Side-chain replacements in a minibinder against 3,4-dihydroxy-2-butanone 4-phosphate synthase

A phenylalanine on a strand of 3,4-dihydroxy-2-butanone 4-phosphate synthase, an enzyme of riboflavin biosynthesis, marked a site formed largely by loops. A 70-residue minibinder met this site with its first two helices. All structures and binding effects described here were computed, and none was measured.

Target sequence: MPLSHVEALVEDIRAGKMVILMDDEDRENEGDLVMAATHVRPEDINFMITHARGLVCLTLSRERCQQLNLPLMVDHNGAQHATNFTLSIEAAEGITTGISAAERAHTIRTAVAAHAKPSDIVQPGHIFPLMAQPGGVLHRAGHTEAGCDLTRLAGLEPASVICEIINEDGTMARREDLEVFAEKHGLKIGTIADLIHYRMTNEQTVERLGQQTIETDYGSFELYRYREIGNPDIHLALVKGEPKDGVTTVRVHGFNPTRDLLKLKKQDGEPAWNLDRALQSIASAERGVLVWIGQNHLQDLGPALESLTQPKPLKSNAALSHQYQTIGVGAQILRDLGVEKMKLLSSPLRFNALSGFNLEVVEYITADQTIEN

Starting binder sequence: MDIDEKFERAELRQYLLDEMVIEVALANGILNKKKIKKFFRKAFKRVPKMSIEELKEKIEYVEERIKKYQ

Folding the sequences together gives this model.
């Protein structure tokens, strides 16, 4: 069953229909039902309870959580010992037991009403609120953020009802199960990774903070600083020449301390684009850009060393959301610098991660290209 | 199997599972999203075969335990 384009998912969300969203295989590897919270009906809750069987959660923006005086979800690792925590909710009025699909739908609609007040809800209840990160899927590639993003893109209150899809035997539905579920119930199915890519191509998410001329062992560059909107990470670009004047040699470089600082090699000795090789190539070109992605600058060495010492077969779609996030940030920076056509210092990309950015790769230059001659 | 009984059973099963999550959250003072999801899946495996009457009885039991935290 083919995945739907994000625009088709947004149209169904706008119409009050459910869609299925899958996250990455190396994240939770789960599919959730997602629909607009403002459009929820008793029938929709009944469908979720009967066929998906997961917790019925209500995804909310930070602003909505503040409006309702809801505590944040308690921290990510349970280190806090507070007696207070985020509880499930119930509507203060119009509820008897809270059991029925109609009463759950009423609770949800009460919470997302335009002028909802803290007194309109009580705790505990049978709807589980979750707060989305302000940057949405661009900041955190989770279903909570994706539900709020899809409803916002649909022009609705950025709030959704989500429910994990669990098989009858209690196991989590995976890709093949989800495709069968989608076909059986006539639901569109998509991925959070595609949503990230859609947002990166349609939204300006980086801002230029400044520029300065710098000197390096490789020569002079113009250094540009960038920040993602809603994210404190700083990204850098070193620029030689005028990228807008022609084909530019480009490297989008994620920091890897074992490769770039310690210059450790993989166990099999394969050549790699380390920082030194990339800078040498860019400095020798007429026009060059190195984009340094500032994410993970505090990366733990443990995981990095494990990646060097174990042969790890790539899973389909593994870490795709992270790739879209990194490539998308790099692409927006390159566009801001005037790059249109480029020689990319990289292995060929396995996906059309650059589609929609008006960037053309005229040549991929791999790290091992000169060895084979 | 009767469709109306399937829906009622599904609603009561969901309610019981939610109540069990609420009880665990109250007893421990704090749960994060990962712990809630893990507990929910374990609880789901324990309750899938309960009859409507068994679900109602278990719900009453869990609700009495919840009252101890109020």
């Amino acid at each position: 069953m083919p995945l739907s384009h994000v625009e088709a998912l947004v149209e169904d969300i706008r119409a009050g229909k459910m869609v299925i969203l899958m996250d990455d295989e190396d994240r939770e590897n789960e599919g959730d039902l997602v629909m607009a919270a403002t459009h929820v009906r008793p029938e929709d809750i009944n469908f979720m309870i009967t066929h998906a069987r997961g917790l019925v959660c209500l995804t909310l923006s930070r602003e909505r959580c503040q409006q309702l005086n809801l505590p944040l979800m308690v921290d990510h690792n349970g280190a806090q010992h507070a007696t207070n925590f985020t509880l499930s909710i119930e509507a203060a009025e119009g509820i008897t037991t809270g059991i029925s699909a109609a009463e759950r739908a009423h609770t949800i609609r009460t919470a997302v009403a335009a002028h909802a007040k803290p007194s309109d809800i009580v705790q505990p209840g049978h709807i589980f609120p979750l707060m989305a990160q302000p940057g949405g899927v661009l900041h955190r590639a989770g279903h909570t953020e994706a539900g709020c993003d899809l409803t916002r893109l649909a022009g609705l209150e950025p709030a959704s009802v989500i429910c994990e899809i669990i098989n009858e035997d209690g196991t989590m539905a995976r890709r093949e199960d989800l495709e069968v579920f989608a076909e059986k119930h006539g639901l569109k199915i998509g991925t959070i990774a595609d949503l990230i890519h859609y947002r990166m191509t349609n939204e300006q998410t980086v801002e230029r903070l400044g520029q300065q001329t710098i000197e390096t062992d490789y020569g002079s560059f113009e250094l540009y600083r960038y920040r993602e909107i809603g994210n404190p990470d700083i990204h850098l670009a070193l620029v030689k020449g005028e990228p807008k004047d022609g084909v530019t040699t480009v490297r989008v470089h994620g920091f890897n301390p074992t490769r770039d600082l310690l210059k450790l090699k993989k166990q099999d000795g394969e050549p790699a684009w380390n920082l030194d090789r990339a800078l040498q190539s860019i400095a020798s070109a007429e026009r060059g850009v190195l984009v340094w992605i500032g994410q993970n600058h505090l990366q733990d060495l443990g995981p990095a060393l494990e990646s060097l010492t174990q042969p790890k077969p790539l899973k389909s779609n593994a870490a795709l959301s992270h790739q879209y996030q990194t490539i998308g940030v790099g692409a927006q920076i390159l566009r801001d610098l005037g790059v249109e056509k480029m020689k990319l210092l990289s292995s060929p990309l396995r996906f059309n991660a650059l589609s929609g950015f008006n960037l053309e790769v005229v040549e991929y230059i791999t790290a091992d290209q000169t060895i084979e001659n | 199997m009767d469709i109306d009984e399937k829906f009622e059973r599904a609603e009561l099963r969901q309610y019981l599972l939610d109540e069990m999550v609420i009880e665990v959250a109250l007893a421990n003072g704090i749960l994060n999203k990962k712990k809630i999801k893990k507990f929910f899946r374990k609880a789901f495996k324990r309750v899938p075969k309960m009859s409507i009457e068994e679900l109602k009885e278990k719900i009453e039991y869990v609700e009495e335990r919840i009252k101890k935290y109020q």

Each step modified the baseline, meaning the best design up to that point, and was compared with it. Replacements always refer to the binder.

Glu53Pro, in the third helix, was predicted to destabilize the complex greatly. The glutamate had no persistent target contact, and the variant could not be placed reliably on the target. Proline lacks the backbone amide hydrogen that a helix uses, so it probably disrupted the binder's own fold.

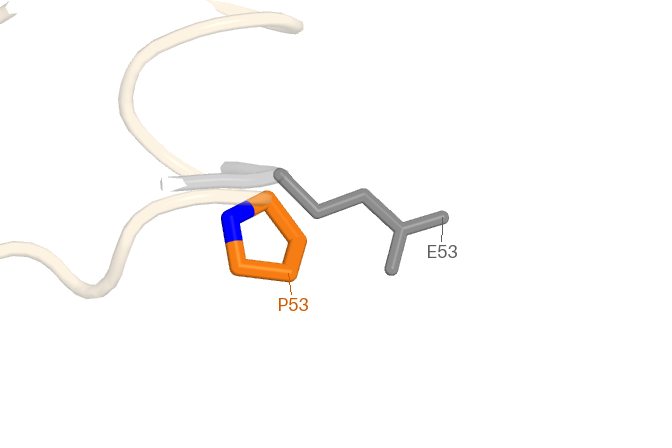
Glu53Pro overlaid on the earlier pose, with the old side chain gray and the new one orange; target residues, blue in other close-ups, are too distant to appear. These views use one predicted model apiece and draw its polar contacts as dashes; the text goes by what most predictions agree on, which may be fewer bonds.

Glu19Gln, in the first helix, was predicted to destabilize the complex. The glutamate had hydrogen-bonded to target His126, which the glutamine only grazed, and binder Tyr15 lost its contact with target Gly98. As the two side chains are similar in size, the carboxylate appeared to be the better partner for the histidine.

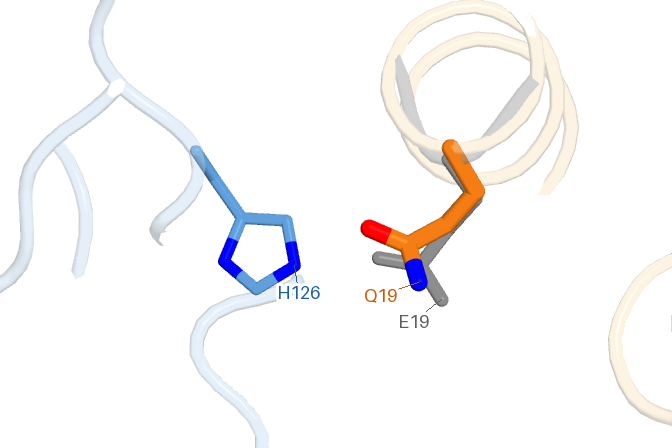
Glu19Gln beside target His126.

Arg41Phe, in the second helix, left predicted stability essentially unchanged. The arginine had formed a salt bridge with target Glu30 and rested against Met172, whereas the ring lay against target Thr171 and Met172. Elsewhere, binder Arg13 and Phe44 gained contacts while Glu11 and Tyr15 lost some. These changes may have offset one another, and the starting design remained the baseline.

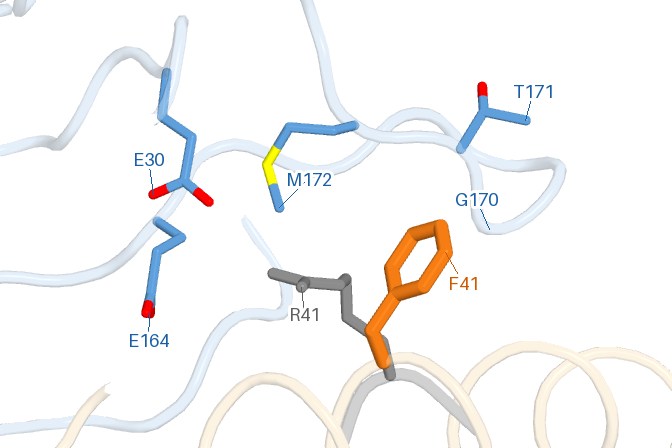
Arg41Phe with target Glu30, Glu164, Gly170, Thr171 and Met172.

The next step combined Asn32Tyr, in a loop, with Lys33Glu, in the second helix, and was predicted to stabilize the complex. Binder position 32 only brushed the target before and after. At position 33, glutamate kept the packing against target Leu130 and exchanged a hydrogen bond to Thr144 for a salt bridge with Arg140 and a backbone-to-backbone hydrogen bond with Thr83. An acid plausibly suited the nearby arginine better than lysine did, although neither replacement was tested alone. The shifts elsewhere matched those seen with Arg41Phe. Both replacements entered the baseline.

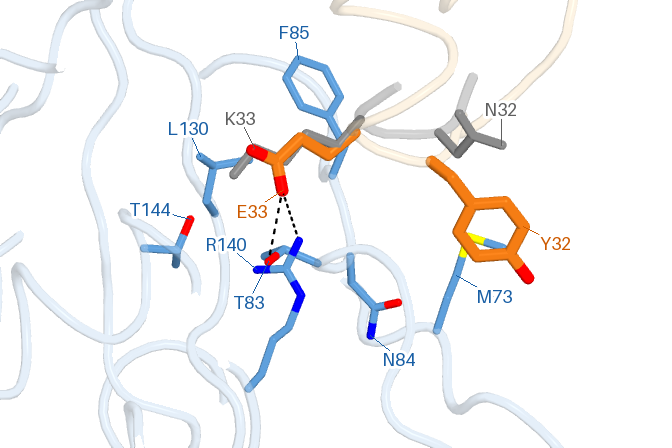
Asn32Tyr and Lys33Glu with target residues including Thr83, Phe85, Leu130, Arg140 and Thr144.

A less stable complex was predicted for Phe44Tyr, in the second helix. Either ring lay against target Arg53, Ile166 and Gly170, and binder Phe7 and Lys45 even gained contacts. The contacts therefore did not explain the result.

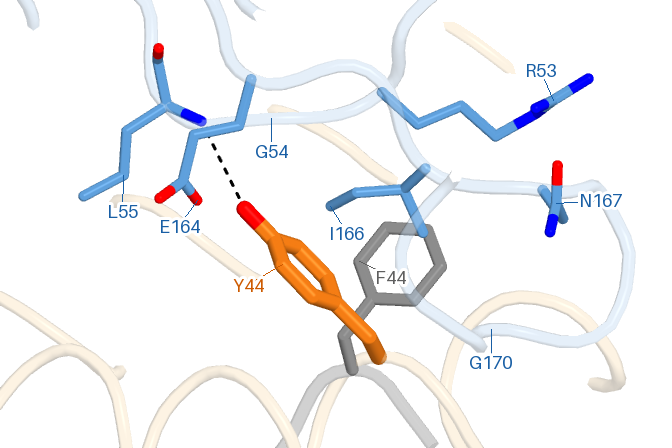
Phe44Tyr with target residues including Arg53, Ile166 and Gly170.

Phe7Trp, in the first helix, was predicted to destabilize the complex. The side chain moved from target Thr50 to Asn46. Although binder Lys45 gained a contact, binder Arg13 lost both its hydrogen bond to the target Ile49 backbone and its packing against target Arg53. The larger ring may have unsettled this end of the helix.

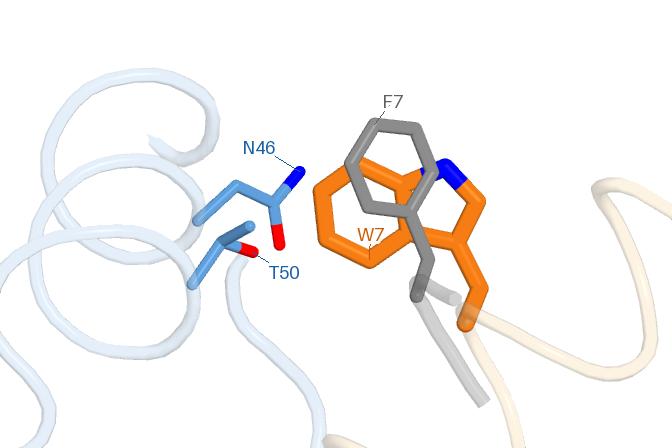
Phe7Trp with target Asn46 and Thr50.

With Phe40Tyr, in the second helix, the prediction was a more stable complex. The ring stayed against target Gly54, Leu55 and Ile166 and added a hydrogen bond to the backbone of target Arg53, while binder Leu31 came to rest on target Phe85. The hydroxyl apparently found a polar partner at no cost to packing, whereas the same replacement at position 44 had added no such bond. Tyr40 was carried forward.

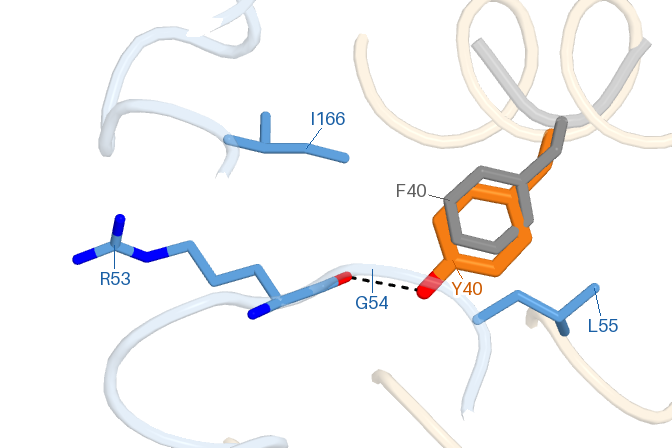
Phe40Tyr with target Arg53, Gly54, Leu55 and Ile166.

Lys37Gly, in the second helix, was predicted to destabilize the complex severely. The lysine had lain against target Glu164 and formed a salt bridge with it. Glycine made no lasting contact, and binder Glu33 also came away from target Leu130. The lost charge pair and the poor helix-forming tendency of glycine could both have contributed.

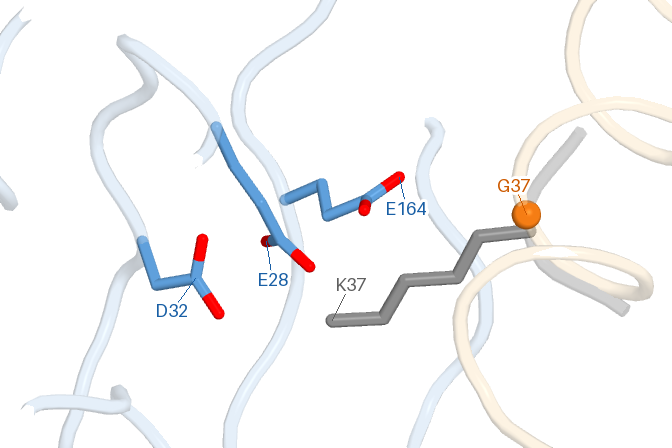
Lys37Gly with target Glu28, Asp32 and Glu164.

In the loop between the first two helices, Gly29Met was predicted to destabilize the complex. The glycine had made glancing contact with target Met73, the methionine found no consistent partner, and binder Glu11 lost its packing against target Ile99. Glycine may have permitted a turn that is harder for methionine to adopt.

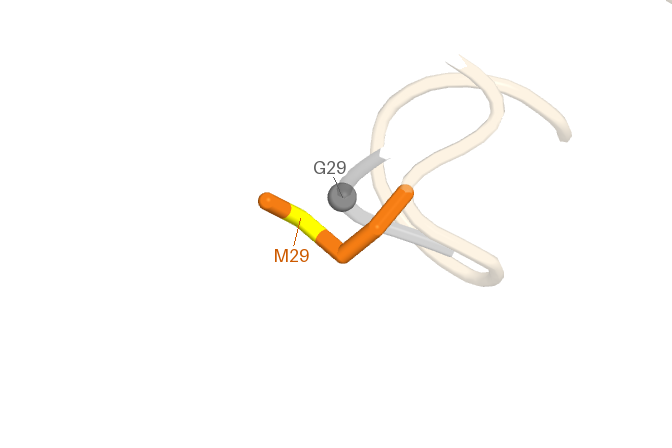
Gly29Met, with no target residue near enough to be drawn.

Phe7Ile, in the first helix, had no appreciable effect on predicted stability and was not retained. Packing against target Thr50 gave way to a faint contact with Asn46. Binder Glu11 and Leu31 also lost packing, and binder Lys37 lost its salt bridge, so the contacts did not account for the neutral result. It did suggest that position 7 needed no ring, and that the Lys37Gly penalty involved more than the salt bridge.

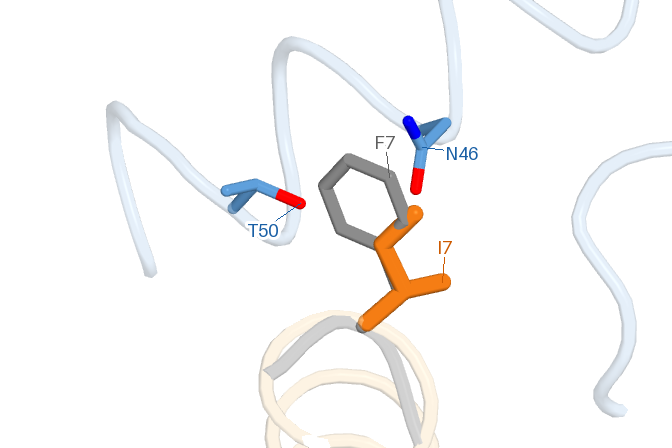
Phe7Ile with target Asn46 and Thr50.

A large destabilization was predicted for Val21Leu, in the first helix. Valine had sat against target Phe128, and leucine reached target Leu55 as well. However, binder Gln14 lost its hydrogen bond to target Gly54, and binder Ile22 and Tyr40 separated from target Phe128 and Ile166, respectively. The longer side chain seemed to wedge apart surfaces that already fitted closely.

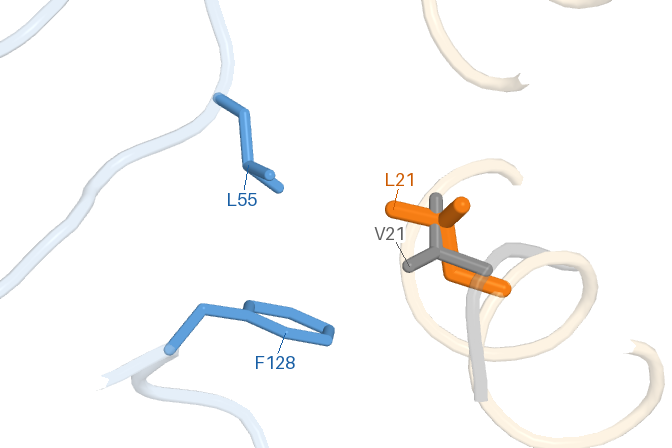
Val21Leu with target Leu55 and Phe128.

Pro48Lys, in the second helix, was predicted to stabilize the complex. The proline had made no sustained target contact, whereas the lysine lay along target Asp169 and hydrogen-bonded to its backbone. A long, positive side chain probably suited this acidic loop, and removing proline may also have helped the helix. Lys48 joined the baseline.

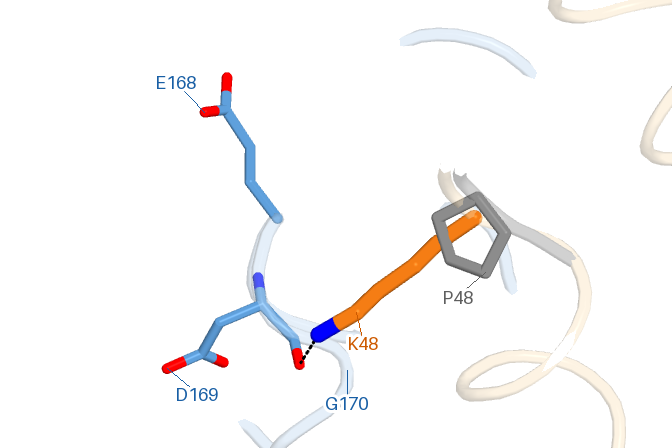
Pro48Lys with target Glu168, Asp169 and Gly170.

Arg9Val, in the first helix, made the complex less stable in the prediction. Neither residue held a contact with the target, but binder Arg13 lost its hydrogen bond to the target Ile49 backbone. The effect was presumably indirect, perhaps because the branched valine favors a helix less than arginine does.

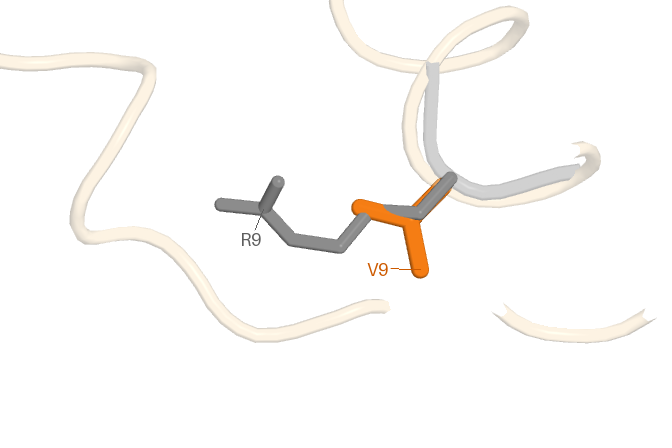
Arg9Val, with no target residue close enough to appear.

Together, Gln14Glu in the first helix and Tyr32Ile in the loop were predicted to destabilize the complex strongly. Glutamate kept the packing against target Ile49 but lost the hydrogen bond to the Gly54 backbone, consistent with a carboxylate being unable to donate one as an amide can. Isoleucine gave up the tyrosine's marginal contact with target Thr83, and binder Glu11 left target Ile99. The penalty could not be assigned to either replacement alone.

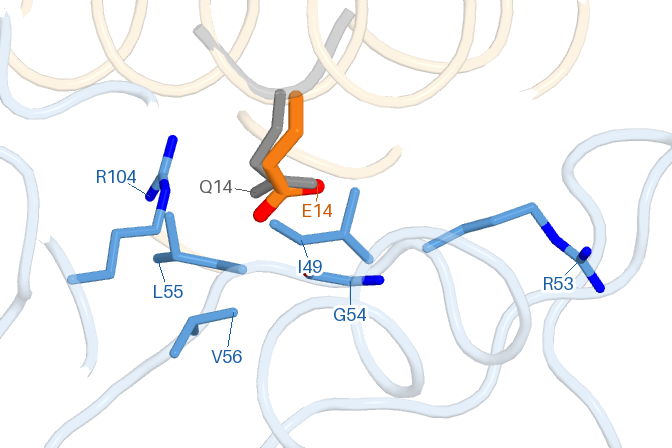
Gln14Glu with target Ile49, Arg53, Gly54, Leu55, Val56 and Arg104.

The best design overall carried Asn32Tyr, Lys33Glu, Phe40Tyr and Pro48Lys. Its complex was predicted to be far more stable than the starting one, and its interface was modelled with confidence.

Final binder sequence: MDIDEKFERAELRQYLLDEMVIEVALANGILYEKKIKKFYRKAFKRVKKMSIEELKEKIEYVEERIKKYQ

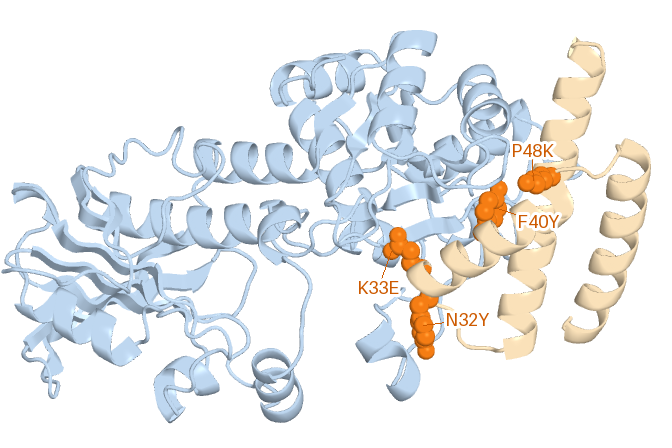
The final complex, with the target pale blue, the binder pale orange and the side chains that differ from the start as orange spheres.

In the binder's first helix, the predictions favored a compact valine at position 21 against target Phe128 and an acid at position 19 for target His126. The best design also kept Asp18 paired with target Arg104 and an amide at position 14 bonded to the target Gly54 backbone. In the second helix, they favored tyrosine at 40 for the target Arg53 backbone, phenylalanine at 44 against target Ile166, and lysines at 37 and 48 beside target Glu164 and Asp169. Glutamate at 33, facing target Arg140, was favored in combination with tyrosine at 32. Binder positions 7 and 41 tolerated isoleucine and phenylalanine, respectively. The predictions disfavored extra bulk at positions 7, 21 and 44, methionine in place of the loop glycine, and proline, glycine or valine at the helical positions where they were tried, even away from the target.